Q: What is the target, and where does the binder sit on it?

A: It is a PAS domain-containing protein from Rhodospirillales bacterium TMPK1, possibly just one domain of it. The site is mostly helical, with an arginine-rich stretch beside a largely nonpolar patch. Every structure here is computed, and every verdict on binding comes from a prediction, not a measurement.

Q: The target sequence is MQIVRSGLHRTDSKATVAPVHEPESNGLMSRRRKRAEADIRVLLEAWHSLRADGEDVPLWSKFDPVLCFPHLVGHLFVLALEPSGSWRVRLVGSSLRGALTNGAGKLMEEIYPPHVMQIFTPRLAELATKRRPMQIRQASAYDRVLHSLGVVLPFHQGDFLVTRIASATFYLDEFHPAGPLHAMSSEVETPAHDLVE

The starting design, an 82-residue minibinder, is MTGKEKLDEDMKNLTPEQKKAVEGLVAYFKEVYHDFKNEGTPENPQKFLENSSEDLQLVLQTLSGNDSIEAFSKKQIEELVS

Structure prediction before any mutation:
Amino acid sequence: MQIVRSGLHRTDSKATVAPVHEPESNGLMSRRRKRAEADIRVLLEAWHSLRADGEDVPLWSKFDPVLCFPHLVGHLFVLALEPSGSWRVRLVGSSLRGALTNGAGKLMEEIYPPHVMQIFTPRLAELATKRRPMQIRQASAYDRVLHSLGVVLPFHQGDFLVTRIASATFYLDEFHPAGPLHAMSSEVETPAHDLVE
Amino acid sequence: MTGKEKLDEDMKNLTPEQKKAVEGLVAYFKEVYHDFKNEGTPENPQKFLENSSEDLQLVLQTLSGNDSIEAFSKKQIEELVS
Repeated sequence: MQIVRSGLHRTDSKATVAPVHEPESNGLMSRRRKRAEADIRVLLEAWHSLRADGEDVPLWSKFDPVLCFPHLVGHLFVLALEPSGSWRVRLVGSSLRGALTNGAGKLMEEIYPPHVMQIFTPRLAELATKRRPMQIRQASAYDRVLHSLGVVLPFHQGDFLVTRIASATFYLDEFHPAGPLHAMSSEVETPAHDLVE
Repeated sequence: MTGKEKLDEDMKNLTPEQKKAVEGLVAYFKEVYHDFKNEGTPENPQKFLENSSEDLQLVLQTLSGNDSIEAFSKKQIEELVS
């Protein structure tokens, strides 16, 4: 005869403590999130300030992040629309590199696997059609902790079409050597996106 | 050559506005490096230094128009951000 008594949690009813929120108990991750949110806000404000009267999308040549936001250069990912309709990578920031260090100069489909392209192709089309910025969030699949935050900004080059895209991505965890768009591992969810004003 | 000596040389022909941007970038790196040293894992500061060297090189090359500017060594970039 076996007698097994499962223990009750002795302390959970006694303590008046804030809910344990593991991501927010890590001071580094909370600080990175706040810095990322501030940088995204600055980029959105700059994007809006660059729009001429009567335009919904600013001119690409007025966007100078190396001079105006040099600390963001390592987070940037820049795309240029080719006549074929494909997007060519013009810049891959250092914090986004891993297997993608040779990505500049290549088409997106040349550096991303098909399942990643299936996520991004309709989002790029939506961005270009709706002509508004887009915010991106990616969480861990396991514990739903935010893995990264980002913003995607559309631009034109003198006509109606969106022909340039600048994205900024901020990793919140300590280990991400492969870059945000490279590894769609089982540890991270498909990125959520929202058009923003 | 120290990190500061290399930075001064790489900036010598920049306009005052461009120098301010580079100095702002270095100040940003100092702030973030402090966070990594005090709150991160040991390997995060090393990766951050590598990224900072690449970003600083890219910014200097872009602003100066001089693609021959070399990356800062680990010792040089660590000196600048410490």

Each mutant is made from the best binder so far, the reference. What does isoleucine in place of Val32 do?

A: Val32, in the binder's second helix, rests against target Arg35. The prediction is essentially unchanged, so the reference stays. Isoleucine makes the same contact, and its extra carbon seems to add little.

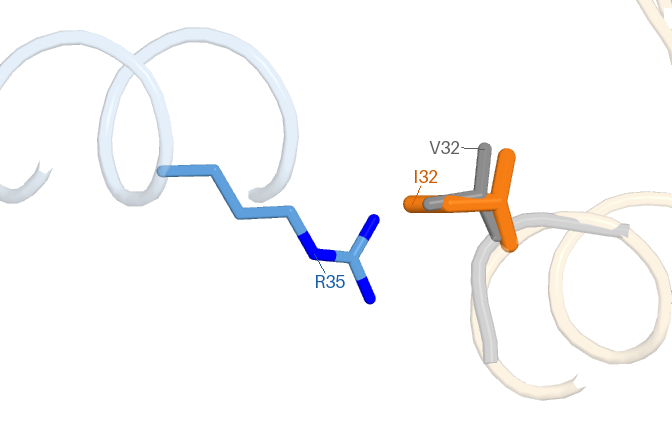
Isoleucine (orange) in place of Val32 (gray), beside target Arg35 (blue). Each close-up shows one of several predicted models, with close polar atoms joined by dashes; some don't hold up in repeat predictions, and the text doesn't count them.

Q: And tyrosine in place of Glu31?

A: Glu31, on the same helix, forms a salt bridge with target Arg35. This mutant is expected to be a weaker binder. Tyrosine only grazes the arginine, and packing on target Leu28 and Pro70 is lost elsewhere. The missing negative charge is the likely cause.

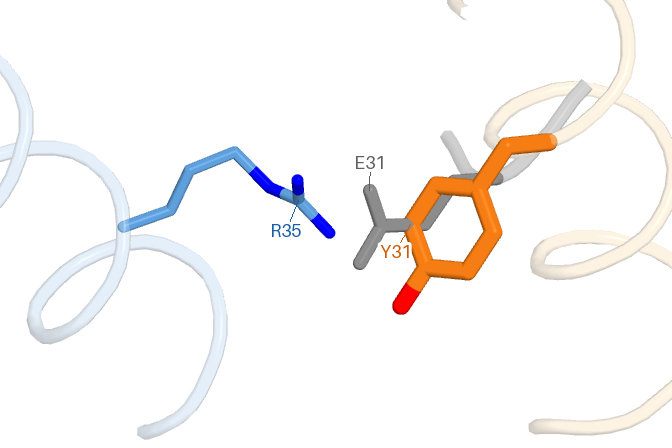
Tyrosine in place of Glu31, with target Arg35.

Q: What about arginine in place of Gln57?

A: Gln57, in the binder's third helix, has no lasting contact with the target. The mutant comes out behind in the prediction. Arginine makes no lasting contact either, so the contacts leave this unexplained.

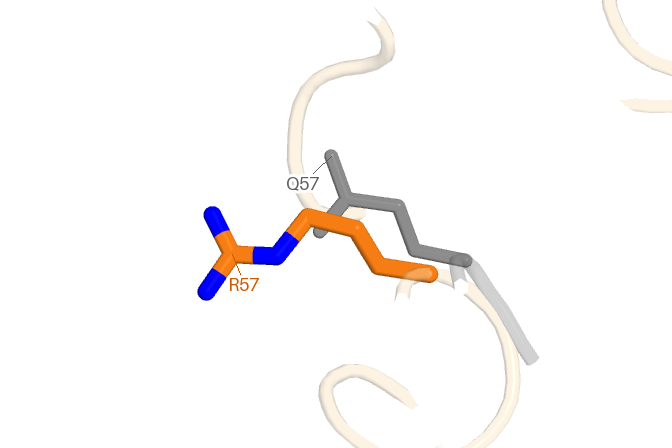
Arginine in place of Gln57, with no target residue near enough to draw.

Q: Leucine in place of Phe36?

A: Phe36, in the second helix, lies against target Arg32. There is no clear predicted change. Leucine hardly reaches that arginine, which suggests the ring's contact contributes little here.

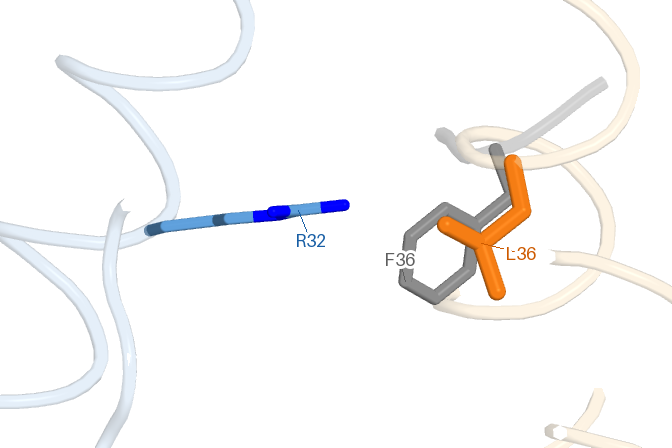
Leucine in place of Phe36, near target Arg32.

Q: How does leucine in place of Asn51 fare?

A: Asn51, in the third helix, sits against target Ser94. The result is a large predicted loss, and the binder can no longer be placed reliably. A small polar side chain may suit the serine's surroundings better than a greasy one.

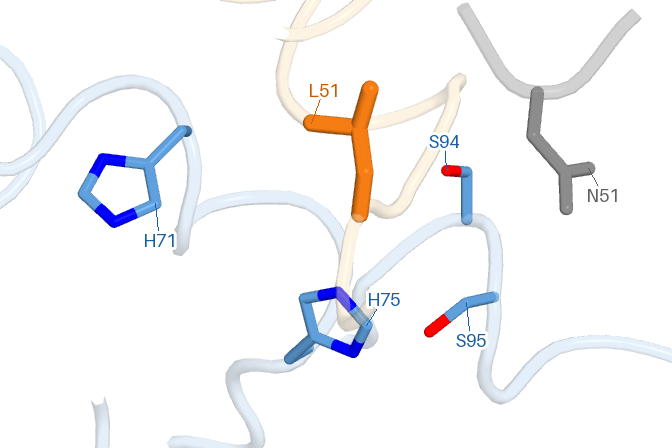
Leucine in place of Asn51, overlaid on the reference pose, with target His71, His75, Ser94 and Ser95.

Q: Suppose asparagine goes in place of Tyr28, and isoleucine in place of Leu63?

A: Tyr28, in the second helix, contacts target Arg35 and His71; Leu63, in the third, contacts target Val66 and Leu67. This mutant falls far behind in the prediction, with no dependable binding position. Losing the broad ring or reshaping the leucine could each spoil the packing, and their effects cannot be separated.

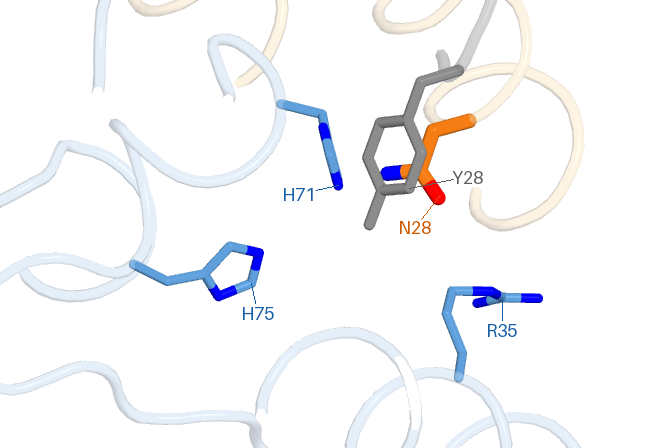
Asparagine in place of Tyr28, with target Arg35, His71 and His75.

Q: And aspartate in place of Tyr28, with leucine in place of Glu54?

A: Tyr28 has the contacts just described, while Glu54, in the third helix, touches target Ser94 and pairs with target Arg97. A much weaker binder is expected, again with uncertain placement. Both mutants lacking Tyr28 fare badly, hinting that its ring matters, but neither isolates it.

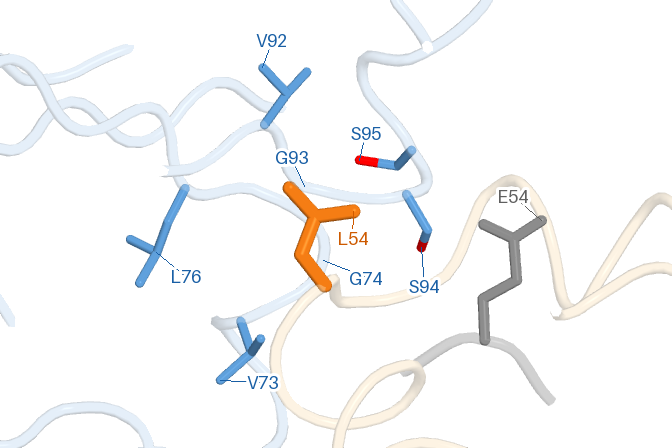
Leucine in place of Glu54, overlaid on the reference pose, near target Val73, Gly74, Ser94 and Ser95.

Q: What about valine in place of Leu63?

A: That leucine covers target Val66 and Leu67. The substitution brings a predicted loss. Valine just brushes Val66 and misses Leu67, so it is probably too short for this nonpolar patch.

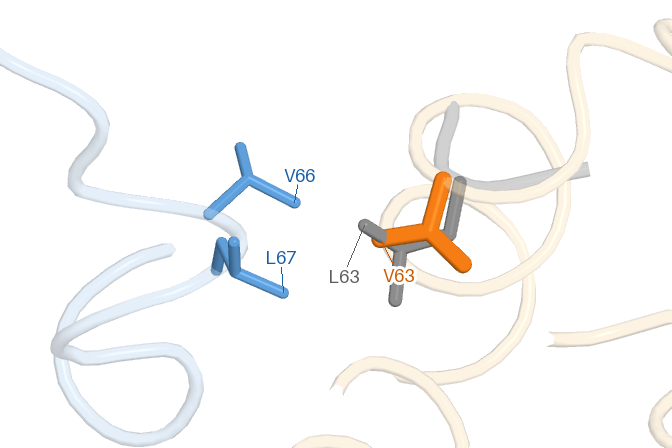
Valine in place of Leu63, with target Val66 and Leu67.

Q: Glutamate in place of Asp35, together with tyrosine in place of Glu54?

A: Asp35, in the second helix, forms salt bridges with target Arg31 and Arg35, as Glu54 does with target Arg97. The mutant comes out about level in the prediction and is not kept. Glutamate preserves the bridges; tyrosine touches target Ser94 but gives up Arg97. The binder shifts, gaining a hydrogen bond from its Asp55 to the Ser94 backbone and losing packing on target Leu28 and Pro70. These changes may offset each other.

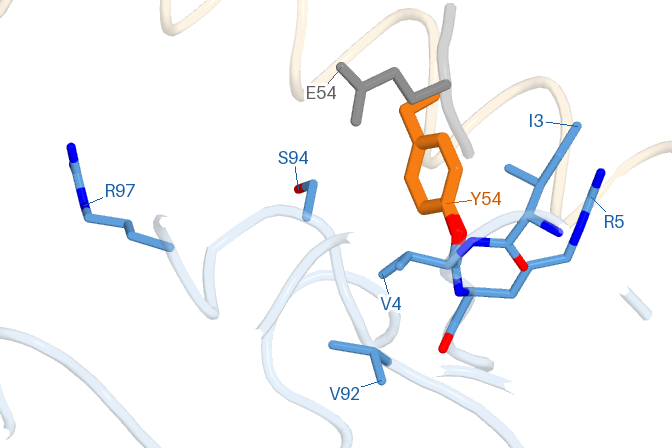
Tyrosine in place of Glu54, with target Val92, Ser94 and Arg97 among its neighbors.

Q: What happens with asparagine in place of Asp55?

A: Asp55, in the third helix, hydrogen-bonds to target Ser94. The prediction puts this mutant behind. Asparagine only skims Ser94 and its surroundings, although binder Pro42 gains a contact with target Glu174. The shapes are similar, so the charged carboxylate is probably the better partner for the serine.

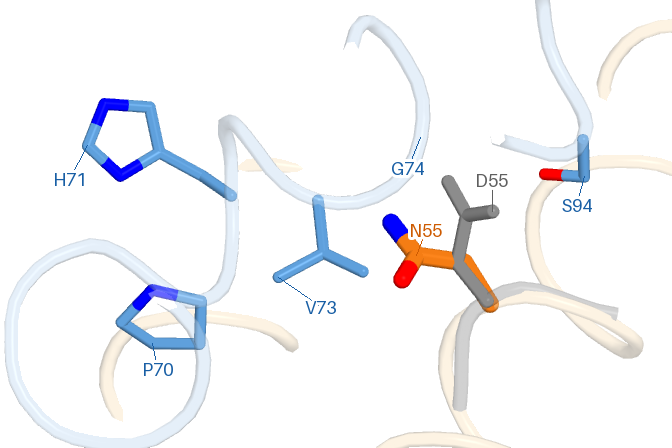
Asparagine in place of Asp55, with target Pro70, His71, Val73, Gly74 and Ser94.

Q: And tyrosine in place of Leu63?

A: This again replaces the contact with target Val66 and Leu67. The predicted loss is large, and no reliable arrangement emerges. The ring may be too bulky; taken with the valine result, this suggests a spot that fits leucine closely.

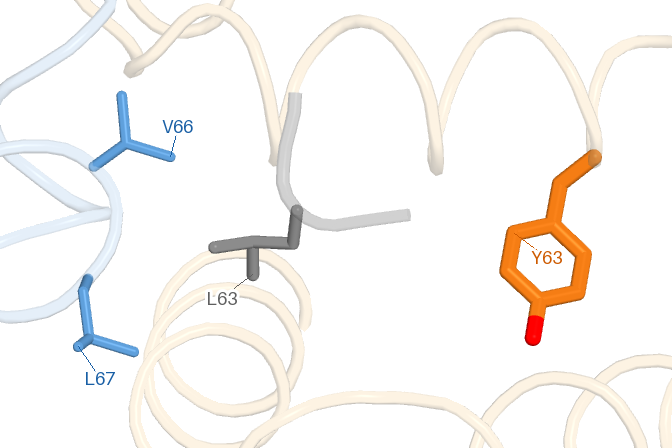
Tyrosine in place of Leu63, overlaid on the reference pose, with target Val66 and Leu67.

Q: How about alanine in place of Glu39 and asparagine in place of Glu54?

A: Glu39, in the second helix, touches target Leu28 and pairs with target Arg31; Glu54 pairs with target Arg97. This mutant is expected to be a far weaker binder. Alanine loses steady contact, and asparagine scarcely meets target Ser94. Removing acids that face arginines plausibly explains it, though neither substitution can be blamed alone.

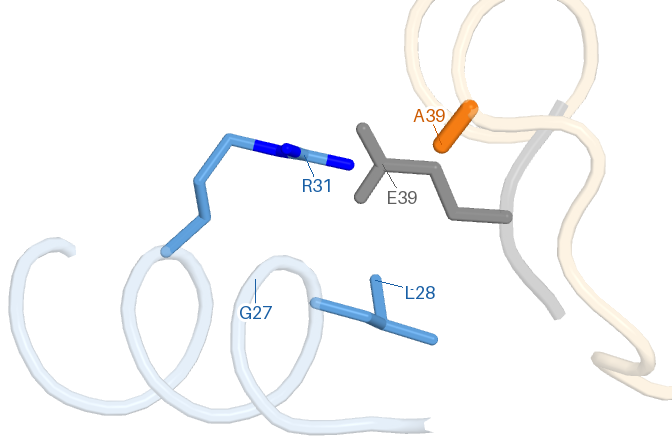
Alanine in place of Glu39, with target Gly27, Leu28 and Arg31.

Q: Tryptophan in place of Asp35?

A: Asp35 bridges target Arg31 and Arg35. The mutant lands far behind in the prediction. Tryptophan lies against target Leu28, Arg31 and Arg32, but forms no salt bridge. Since the earlier glutamate was tolerated, charge appears to matter more here than added surface.

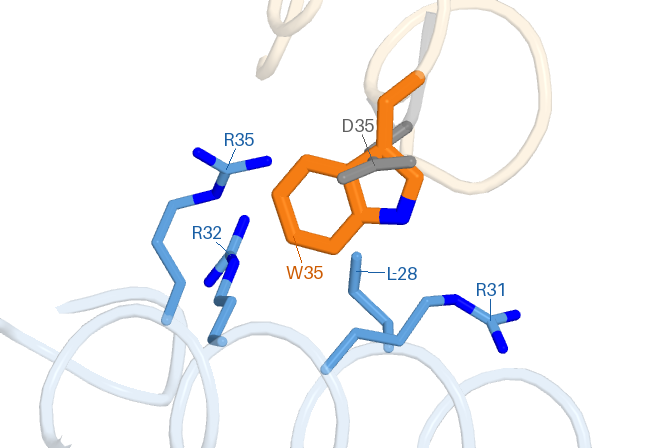
Tryptophan in place of Asp35, with target Leu28, Arg31, Arg32 and Arg35.

Q: What about isoleucine in place of Val32, with phenylalanine in place of Leu58?

A: Val32 touches target Arg35, and Leu58, in the third helix, touches target Val73. This is a predicted gain, and the mutant becomes the reference. Isoleucine keeps the Arg35 contact, while phenylalanine retains Val73 and also reaches Leu91 on a target strand. Isoleucine alone changed little, so the ring's wider nonpolar contact is the likely source.

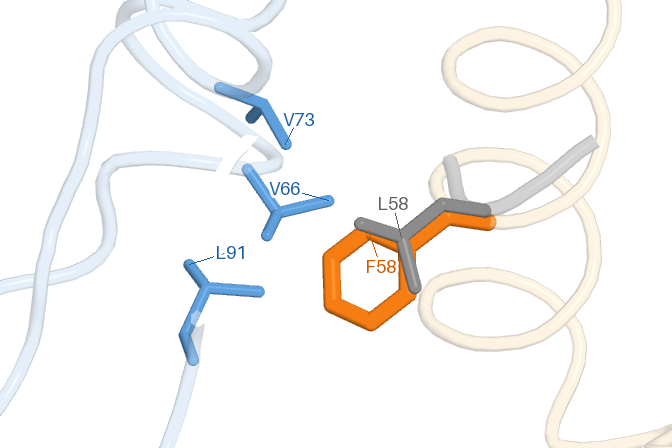
Phenylalanine in place of Leu58, with target Val66, Val73 and Leu91.

Q: Methionine in place of Glu43, along with serine in place of Asp55?

A: In this reference, Glu43 of the third helix pairs with target Arg32 and touches target Glu174, while Asp55 hydrogen-bonds to target Ser94. A large predicted loss follows. Methionine and serine keep only glancing contacts, and binder Asn51 slips off Ser94. Losing Asp55 was costly before, but either substitution could contribute.

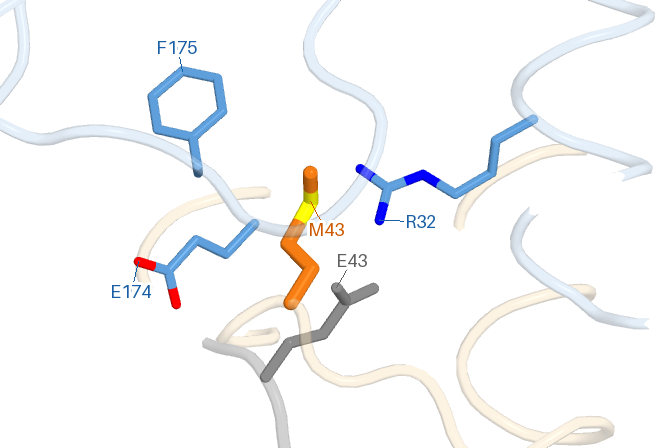
Methionine in place of Glu43, with target Arg32, Glu174 and Phe175.

Q: And aspartate in place of Glu39?

A: Glu39 pairs with target Arg31. The prediction shows neither a clear gain nor a loss, so the reference stands. The shorter acid still makes the salt bridge, which is probably what counts.

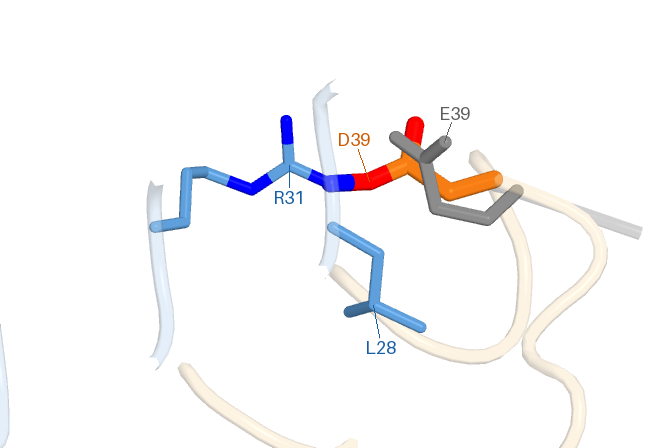
Aspartate in place of Glu39, with target Leu28 and Arg31.

Q: What does glutamine in place of Asn44 do?

A: Asn44, in the third helix, initially hydrogen-bonded to target Glu174 but has no steady contact in this reference. The mutant is expected to be a stronger binder and becomes the reference. Glutamine lightly touches target Leu28, Arg32 and Glu174; binder Phe36 gains packing on Leu28, while binder Glu43 loses its bridge to Arg32. These mixed changes do not clearly explain the gain.

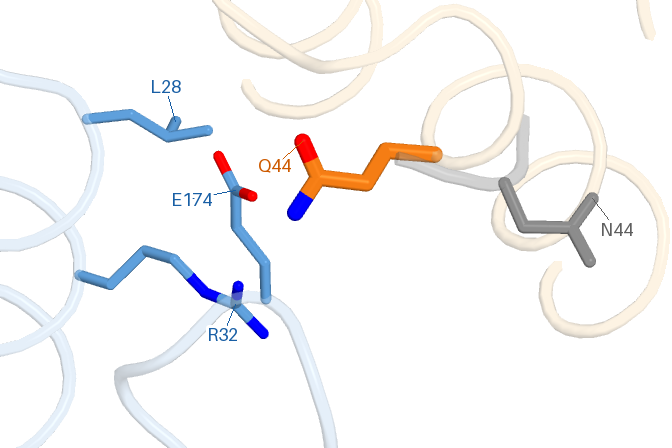
Glutamine in place of Asn44, with target Leu28, Arg32 and Glu174.

Q: Which design is best overall?

A: That last mutant, carrying Ile32, Gln44 and Phe58. It comes out far ahead of the start in the prediction, with a confidently modelled interface. Its sequence is MTGKEKLDEDMKNLTPEQKKAVEGLVAYFKEIYHDFKNEGTPEQPQKFLENSSEDLQFVLQTLSGNDSIEAFSKKQIEELVS

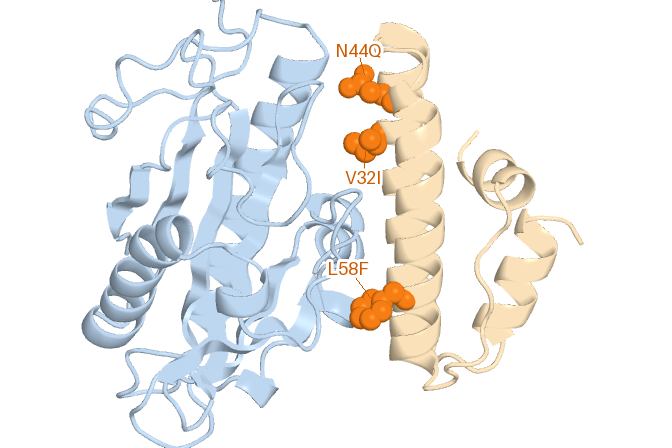
The final complex, with the target pale blue, the binder pale orange and the substituted side chains as orange spheres.

Q: So what does this target want from a binder?

A: The predictions favor acids at binder positions 31 and 35, and probably 39, facing target Arg31 and Arg35. Around target Ser94 they favor binder Asn51 and Asp55, while the bridge from binder Glu54 to target Arg97 may be dispensable. On the nonpolar patch, they favor phenylalanine at 58, reaching target Val73 and Leu91, and leucine at 63, covering target Val66 and Leu67. Binder Tyr28, against target His71, seems worth keeping, and glutamine is preferred at 44 for unclear reasons.

They disfavor aromatic rings in place of the acids at 31 and 35, leucine at 51, an uncharged residue at 55, arginine at 57, and either shrinking or enlarging the side chain at 63.